Target, a DUF3168 domain-containing protein: MKLLEAIVQFIQVNGLGNPGVDLFRGYMPAEIDTGTVVLARVPIEDDPYCRTKKGTFQVVTRAATGDLAHTKAAAIKKLLRLEGAEIGEVGFKFIIPKHEPLVYPRADGGQYEASVNYQFVADNWE

Starting binder, a 120-residue nanobody (VHH): EVQLVESGGGLVQPGGSLTLSCAASGSISGILTMAWYRQAPGKKRELVAGINDGGTTYYMDSVKGRFTISRDNAKNSVYLQMNSLRAEDTAVYYCAALVLTDSGFRRHYWGQGTLVTVSS

Computed backbone of the complex, before any changes:
Amino acid sequence: MKLLEAIVQFIQVNGLGNPGVDLFRGYMPAEIDTGTVVLARVPIEDDPYCRTKKGTFQVVTRAATGDLAHTKAAAIKKLLRLEGAEIGEVGFKFIIPKHEPLVYPRADGGQYEASVNYQFVADNWE
Amino acid sequence: EVQLVESGGGLVQPGGSLTLSCAASGSISGILTMAWYRQAPGKKRELVAGINDGGTTYYMDSVKGRFTISRDNAKNSVYLQMNSLRAEDTAVYYCAALVLTDSGFRRHYWGQGTLVTVSS
Repeated sequence: MKLLEAIVQFIQVNGLGNPGVDLFRGYMPAEIDTGTVVLARVPIEDDPYCRTKKGTFQVVTRAATGDLAHTKAAAIKKLLRLEGAEIGEVGFKFIIPKHEPLVYPRADGGQYEASVNYQFVADNWE
Repeated sequence: EVQLVESGGGLVQPGGSLTLSCAASGSISGILTMAWYRQAPGKKRELVAGINDGGTTYYMDSVKGRFTISRDNAKNSVYLQMNSLRAEDTAVYYCAALVLTDSGFRRHYWGQGTLVTVSS
């Protein structure tokens, strides 16, 4: 998925994760104690009138404490405020975080997670 | 508003070297990352190398060990030393700056591009 690949590359090149080590797309392995995953939880909409794609994606950070998970999520949130940037194969018109990080204990494993949802509009990437 | 001016492109034989330069001017206090992108005919633009304001670097896999990005913050300039050039490195190379705007958003500003041709 070009969206998730672009977001992962952006996080990597800005020093906030290493793909395959602690930065993932679509799924984060259960054995990872500290890491970040980028997810597309709802279908991305095509806008045939404007030749754009729009939708949401989510970034979830996992860490040993709620404070650590929140701190990592907040750093990524500062990074993912975009207005006219080309990342990977995607030209974003904007990316806007939808809320402050929501912190919760992980259901299995004793770690904490923090999630932030993002809204985006991008040029058609087909 | 940031303006970027590239220089250093040209015609070079395979195995040769070039240095690309890019100078930033205007409202430069918000520049976070400077980078080189390239676009070959019929291909999408791709990130070649980047360097942030703390000196951390990124390289695409095909240029690692051959290209070196560096940054002179006093001159607001970024450089790309390209060694062991290959035909597949032929492209228009673009300087880009990722800038933190007054509204707290990040935005790319682009130079006009400089052509690099690797041909015998």

The site combined helical residues of the target (Gln9, Phe10, Gln12 to Asn14, Lys78 and Leu79), strand residues (Arg81 to Ile87, Ile95 and Ile96) and the loop residues Gly15, Gly88 and Glu89. The nanobody's CDR3 ran alongside the strand beginning at Arg81, making backbone hydrogen bonds with it. CDR2 reached target Val13, while the binder's framework residues Lys44 and Arg45 met Glu89 and Glu86, respectively. Numbering is sequential along each chain, with no antibody scheme applied.

All structures and binding outcomes here were computed, and none came from an assay. Each mutant was built on the best design so far, called the reference, and compared with it.

The first substitution was G104K in CDR3, where the glycine made a backbone hydrogen bond to target Arg81. Predicted binding was essentially unchanged, so the reference stayed. The lysine only grazed Arg81. Elsewhere, binder Arg107 gained a salt bridge with target Glu83, and binder Lys44 came near the similarly charged target Lys2, so small favorable and unfavorable effects may have cancelled.

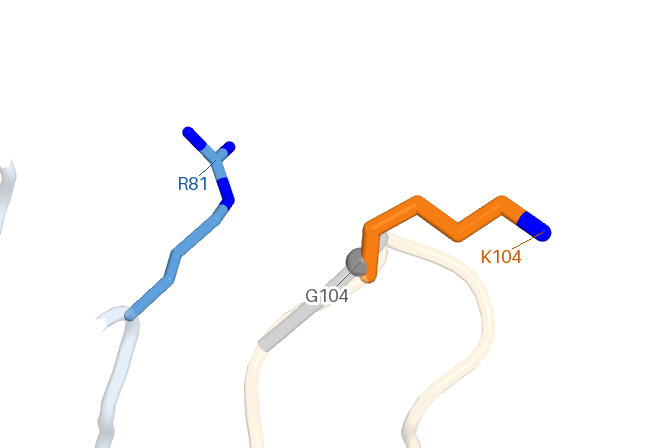
G104K beside target Arg81, with the old side chain in gray, the new one in orange and the target in blue. Each close-up shows one of several predicted models, with close polar atoms joined by dashes; only those that persist from model to model count as bonds in the text.

F105Q put a polar amide in place of a CDR3 ring that lay against target Arg81, Leu82, Glu83 and Ile96. The result was a large predicted loss. The mutant could not be placed reliably on the target, leaving no new contacts to read, but glutamine probably could not replace the ring's broad nonpolar surface.

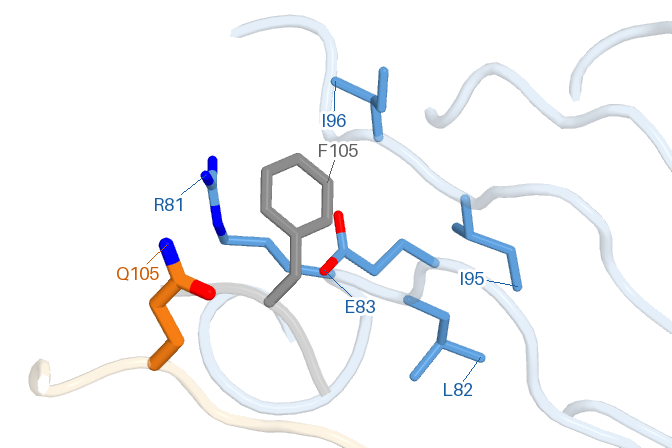
F105Q laid onto the reference pose, with target Arg81, Leu82, Glu83, Ile95 and Ile96.

F105W and R106M were made together. Phe105 had those same four partners, while binder Arg106 hydrogen-bonded to the backbone of target Lys78, rested on Leu79 and Leu82, and paired its backbone with Arg81 and Glu83. This mutant underperformed in silico and was dropped. Its binding geometry was uncertain, and the cause could have been the bulkier ring, the missing arginine head group, or both.

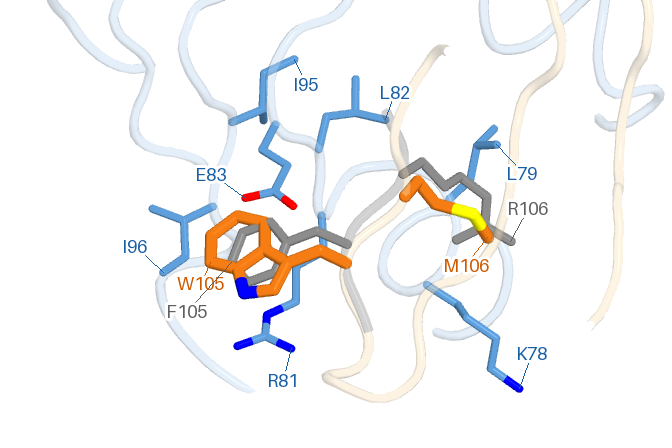
F105W and R106M with target Lys78, Leu79, Arg81 to Glu83, Ile95 and Ile96.

Another pair combined Y58T in CDR2, where the tyrosine leaned on target Val13, with D102P in CDR3, where the aspartate had no consistent partner. The modelled interface improved, and both substitutions entered the reference. Thr58 sat against target Gln12 and hydrogen-bonded to its backbone, binder Thr33 gained contact with target Asn14, and Pro102 made no lasting contact. The smaller threonine may have let the helix sit closer, and proline may have stiffened CDR3, but neither was tested alone.

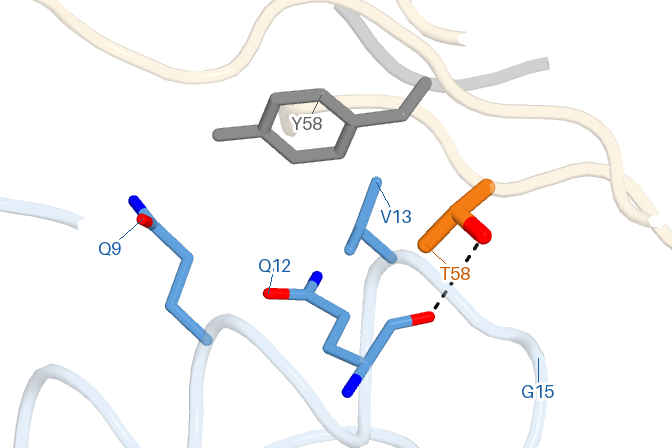
Y58T with target Gln9, Gln12, Val13 and Gly15.

F105P exchanged the ring covering target Arg81 to Glu83 and Ile96 for proline. Predicted binding was sharply reduced. No dependable bound structure emerged. Proline offers less surface, lacks a backbone NH and restricts the chain, any of which could matter in a segment running beside a target strand.

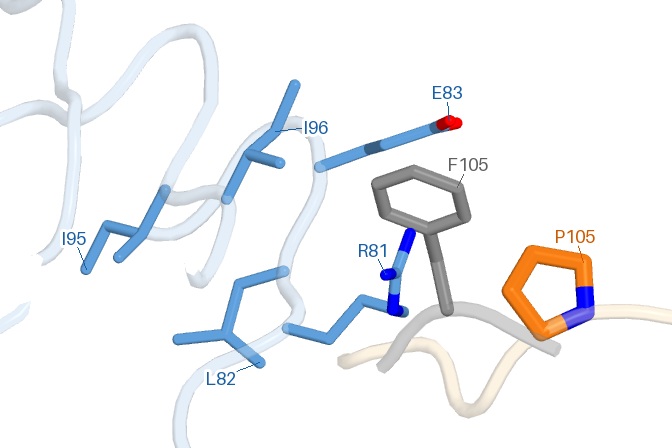
F105P with target Arg81 to Glu83, Ile95 and Ile96.

R106K kept the positive charge of an arginine that, in this reference, touched target Lys78 and Leu79 and hydrogen-bonded to the backbones of Lys78, Arg81 and Glu83. The modelled interface deteriorated, so arginine stayed. Lysine preserved those hydrogen bonds but lay against Leu82 instead of Lys78 and Leu79. Charge alone was apparently insufficient, and the longer arginine, with its flat tip, may have fitted the helix better.

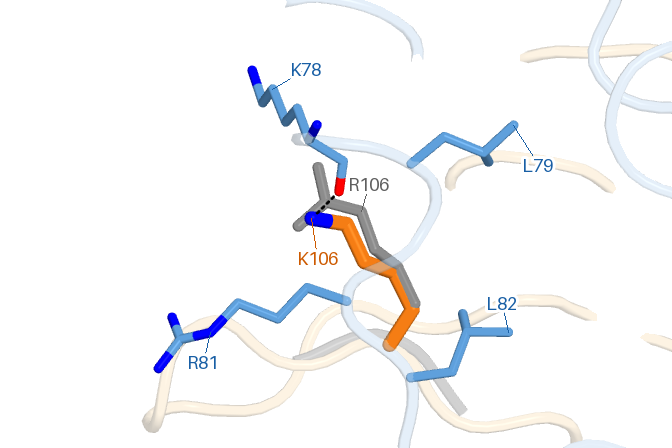
R106K with target Lys78, Leu79, Arg81 and Leu82.

In CDR2, T56D replaced a threonine that only brushed target Gly15. It brought a predicted loss and was not kept. Asp56 had no persistent contact with the target. So small a contact change explains little, although placing a charge near the interface without a partner may have carried a cost.

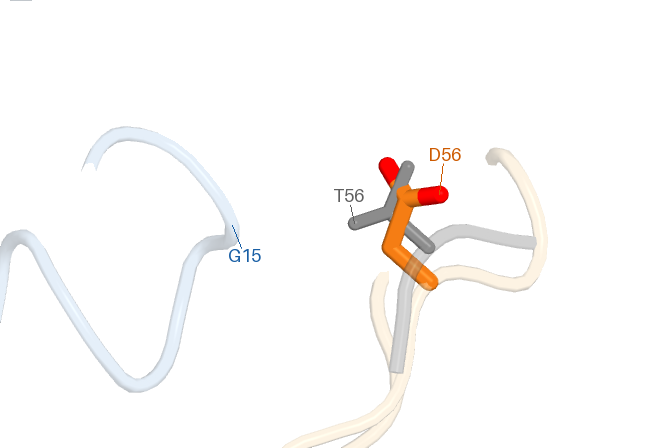
T56D near target Gly15.

N52T, also in CDR2, replaced an asparagine that hydrogen-bonded to the backbone of target Asn14. This mutant outperformed the reference in silico and took its place. Thr52 packed against Asn14 without that hydrogen bond, while binder Thr33 gave up its own packing on the same residue. A compact, branched side chain perhaps fitted this end of the helix well enough to outweigh the lost bond.

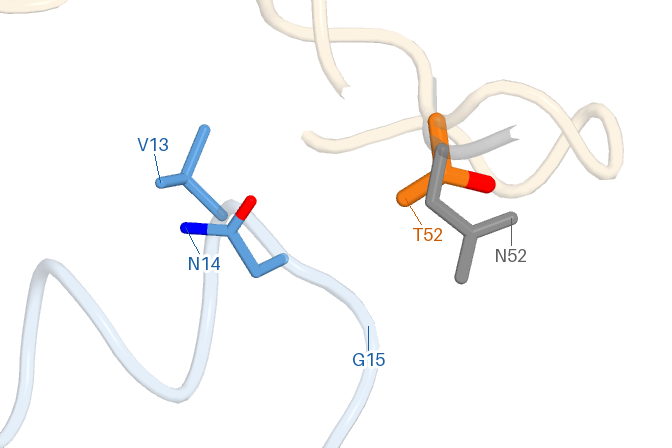
N52T with target Val13, Asn14 and Gly15.

F105L put an aliphatic side chain where the ring met target Arg81, Leu82, Glu83 and Ile96. The modelled interface deteriorated severely. Leucine made only a glancing contact with Glu83, and its binder neighbors were disturbed too. Arg106 lost its packing on target Leu79 and its backbone bond with Arg81, and approached the positive Lys78, while Arg107 stopped packing on Glu83. Binder Thr33 did regain its packing on Asn14. Hydrophobicity alone seemed inadequate, and the ring probably helped seat the adjoining stretch of CDR3.

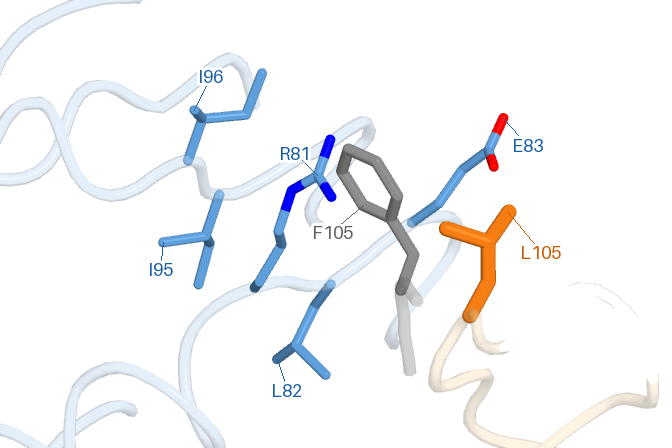
F105L with target Arg81 to Glu83, Ile95 and Ile96.

T101L changed a CDR3 threonine that scarcely reached target Glu83. Predicted binding was improved, and the substitution was carried forward. Leu101 packed against Glu83, likely because its extra length reached the glutamate's methylene groups. Even a charged residue offers some nonpolar surface along its stem.

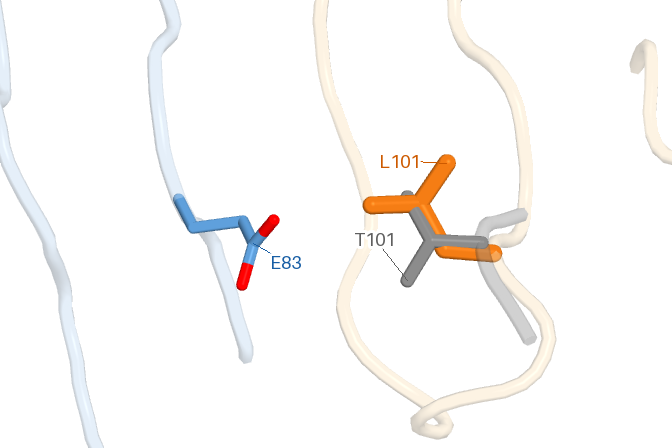
T101L beside target Glu83.

F105K and R107Q came as a pair. Phe105 still covered target Arg81 to Glu83 and Ile96, while binder Arg107 held Glu83 through packing, a salt bridge and a hydrogen bond to its backbone. The predicted loss was large, and the reference stood. No trustworthy pose was obtained. Removing both the ring and the salt bridge was a plausible cause, but their shares could not be separated.

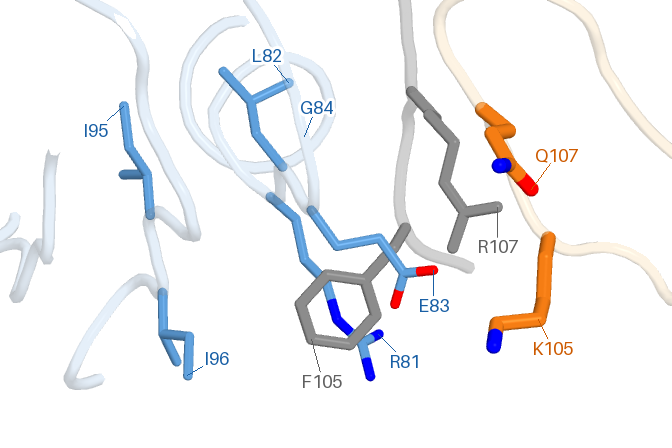
F105K and R107Q laid onto the reference pose, with target Arg81 to Gly84, Ile95 and Ile96.

F105Y added a hydroxyl to the ring contacting target Arg81, Leu82, Glu83 and Ile96. The mutant underperformed in silico, so phenylalanine remained. Tyrosine kept the first three contacts but lost Ile96, suggesting that a polar tip suited that nonpolar spot poorly. Keeping an aromatic ring may explain why the loss was milder than with leucine, glutamine or proline.

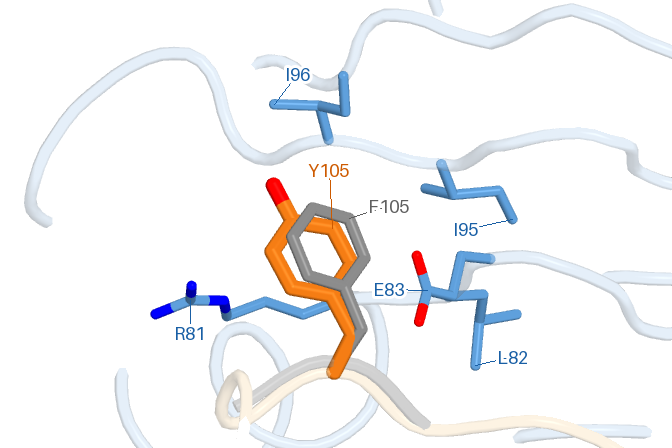
F105Y with target Arg81 to Glu83, Ile95 and Ile96.

In CDR1, I28T replaced an isoleucine with no regular target contact. The mutant performed about level with the reference in silico and was not adopted. Thr28 did not engage the target either, consistent with a position outside the interface.

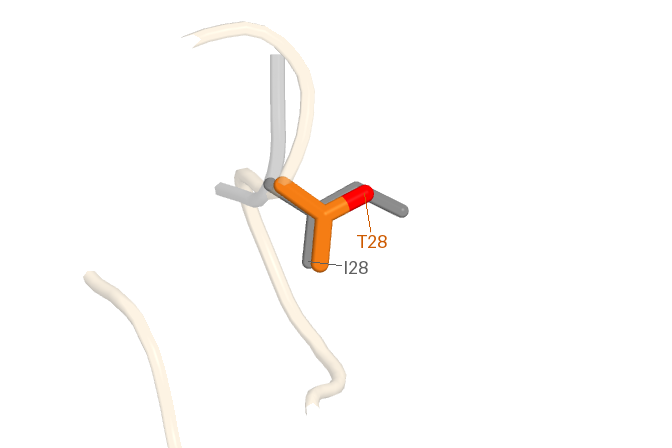
I28T, with no target residue close enough to be drawn.

L101V shortened the leucine resting on target Glu83. Predicted binding was greatly reduced, and leucine was retained. Valine made only marginal contact with Glu83, much as threonine had. Both are shorter than leucine and branch at the beta carbon, which pointed to a need for reach, though this one contact hardly accounts for the size of the loss.

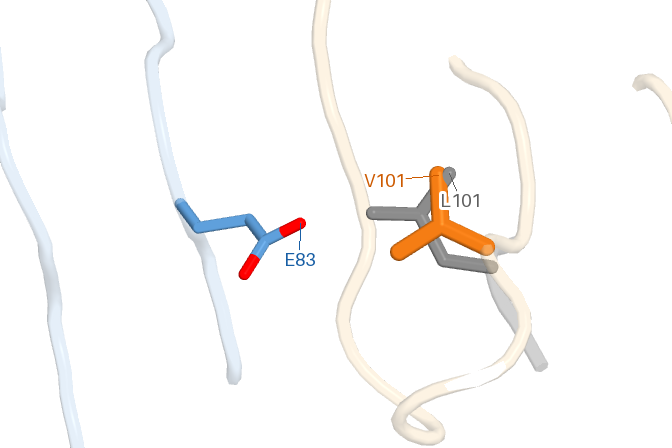
L101V beside target Glu83.

T33Y enlarged a CDR1 threonine that touched target Val13 and hydrogen-bonded to Asn14. It underperformed by a wide margin in silico. The complex could not be modelled with confidence, but a tyrosine ring was probably too large for the space beside the helix.

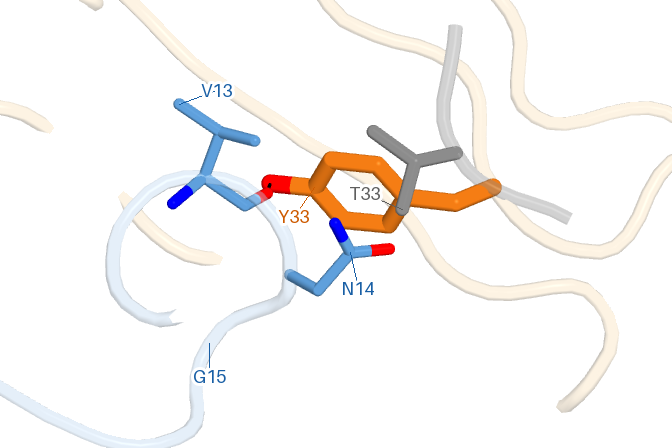
T33Y with target Val13, Asn14 and Gly15.

The best design overall carried N52T, Y58T, T101L and D102P. It far outperformed the starting nanobody in silico, and its interface was predicted with confidence.

Its sequence: EVQLVESGGGLVQPGGSLTLSCAASGSISGILTMAWYRQAPGKKRELVAGITDGGTTTYMDSVKGRFTISRDNAKNSVYLQMNSLRAEDTAVYYCAALVLLPSGFRRHYWGQGTLVTVSS

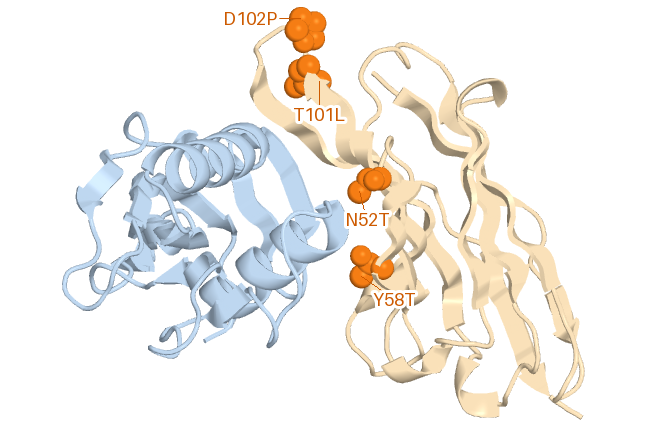
The whole final complex, with the target in pale blue, the binder in pale orange and the side chains that differ from the start as orange spheres.

Against this target, the predictions favored a CDR3 that paired its backbone with the target strand through Arg106 and His108. Around that pairing they favored phenylalanine at binder position 105, reaching target Ile96, arginine at 106 against Lys78 and Leu79, and a leucine at 101 long enough to meet Glu83. Binder Arg107 added a salt bridge to Glu83, and binder Leu98 and His108 covered target Phe10, though none of these three was varied alone.

On the helix side, they favored compact threonines at binder positions 33, 52 and 58 against target Gln12 to Asn14, with Thr58 tested only alongside Pro102. The unvaried framework supplied salt bridges from Lys44 and Arg45 to target Glu89 and Glu86, plus packing from Leu47 on Gln9 and Val13 and from Trp110 on Glu86. In the binder, the predictions argued against replacing Phe105, shortening the side chain at 101 or 106, putting aspartate at 56, or placing a bulky ring at 33.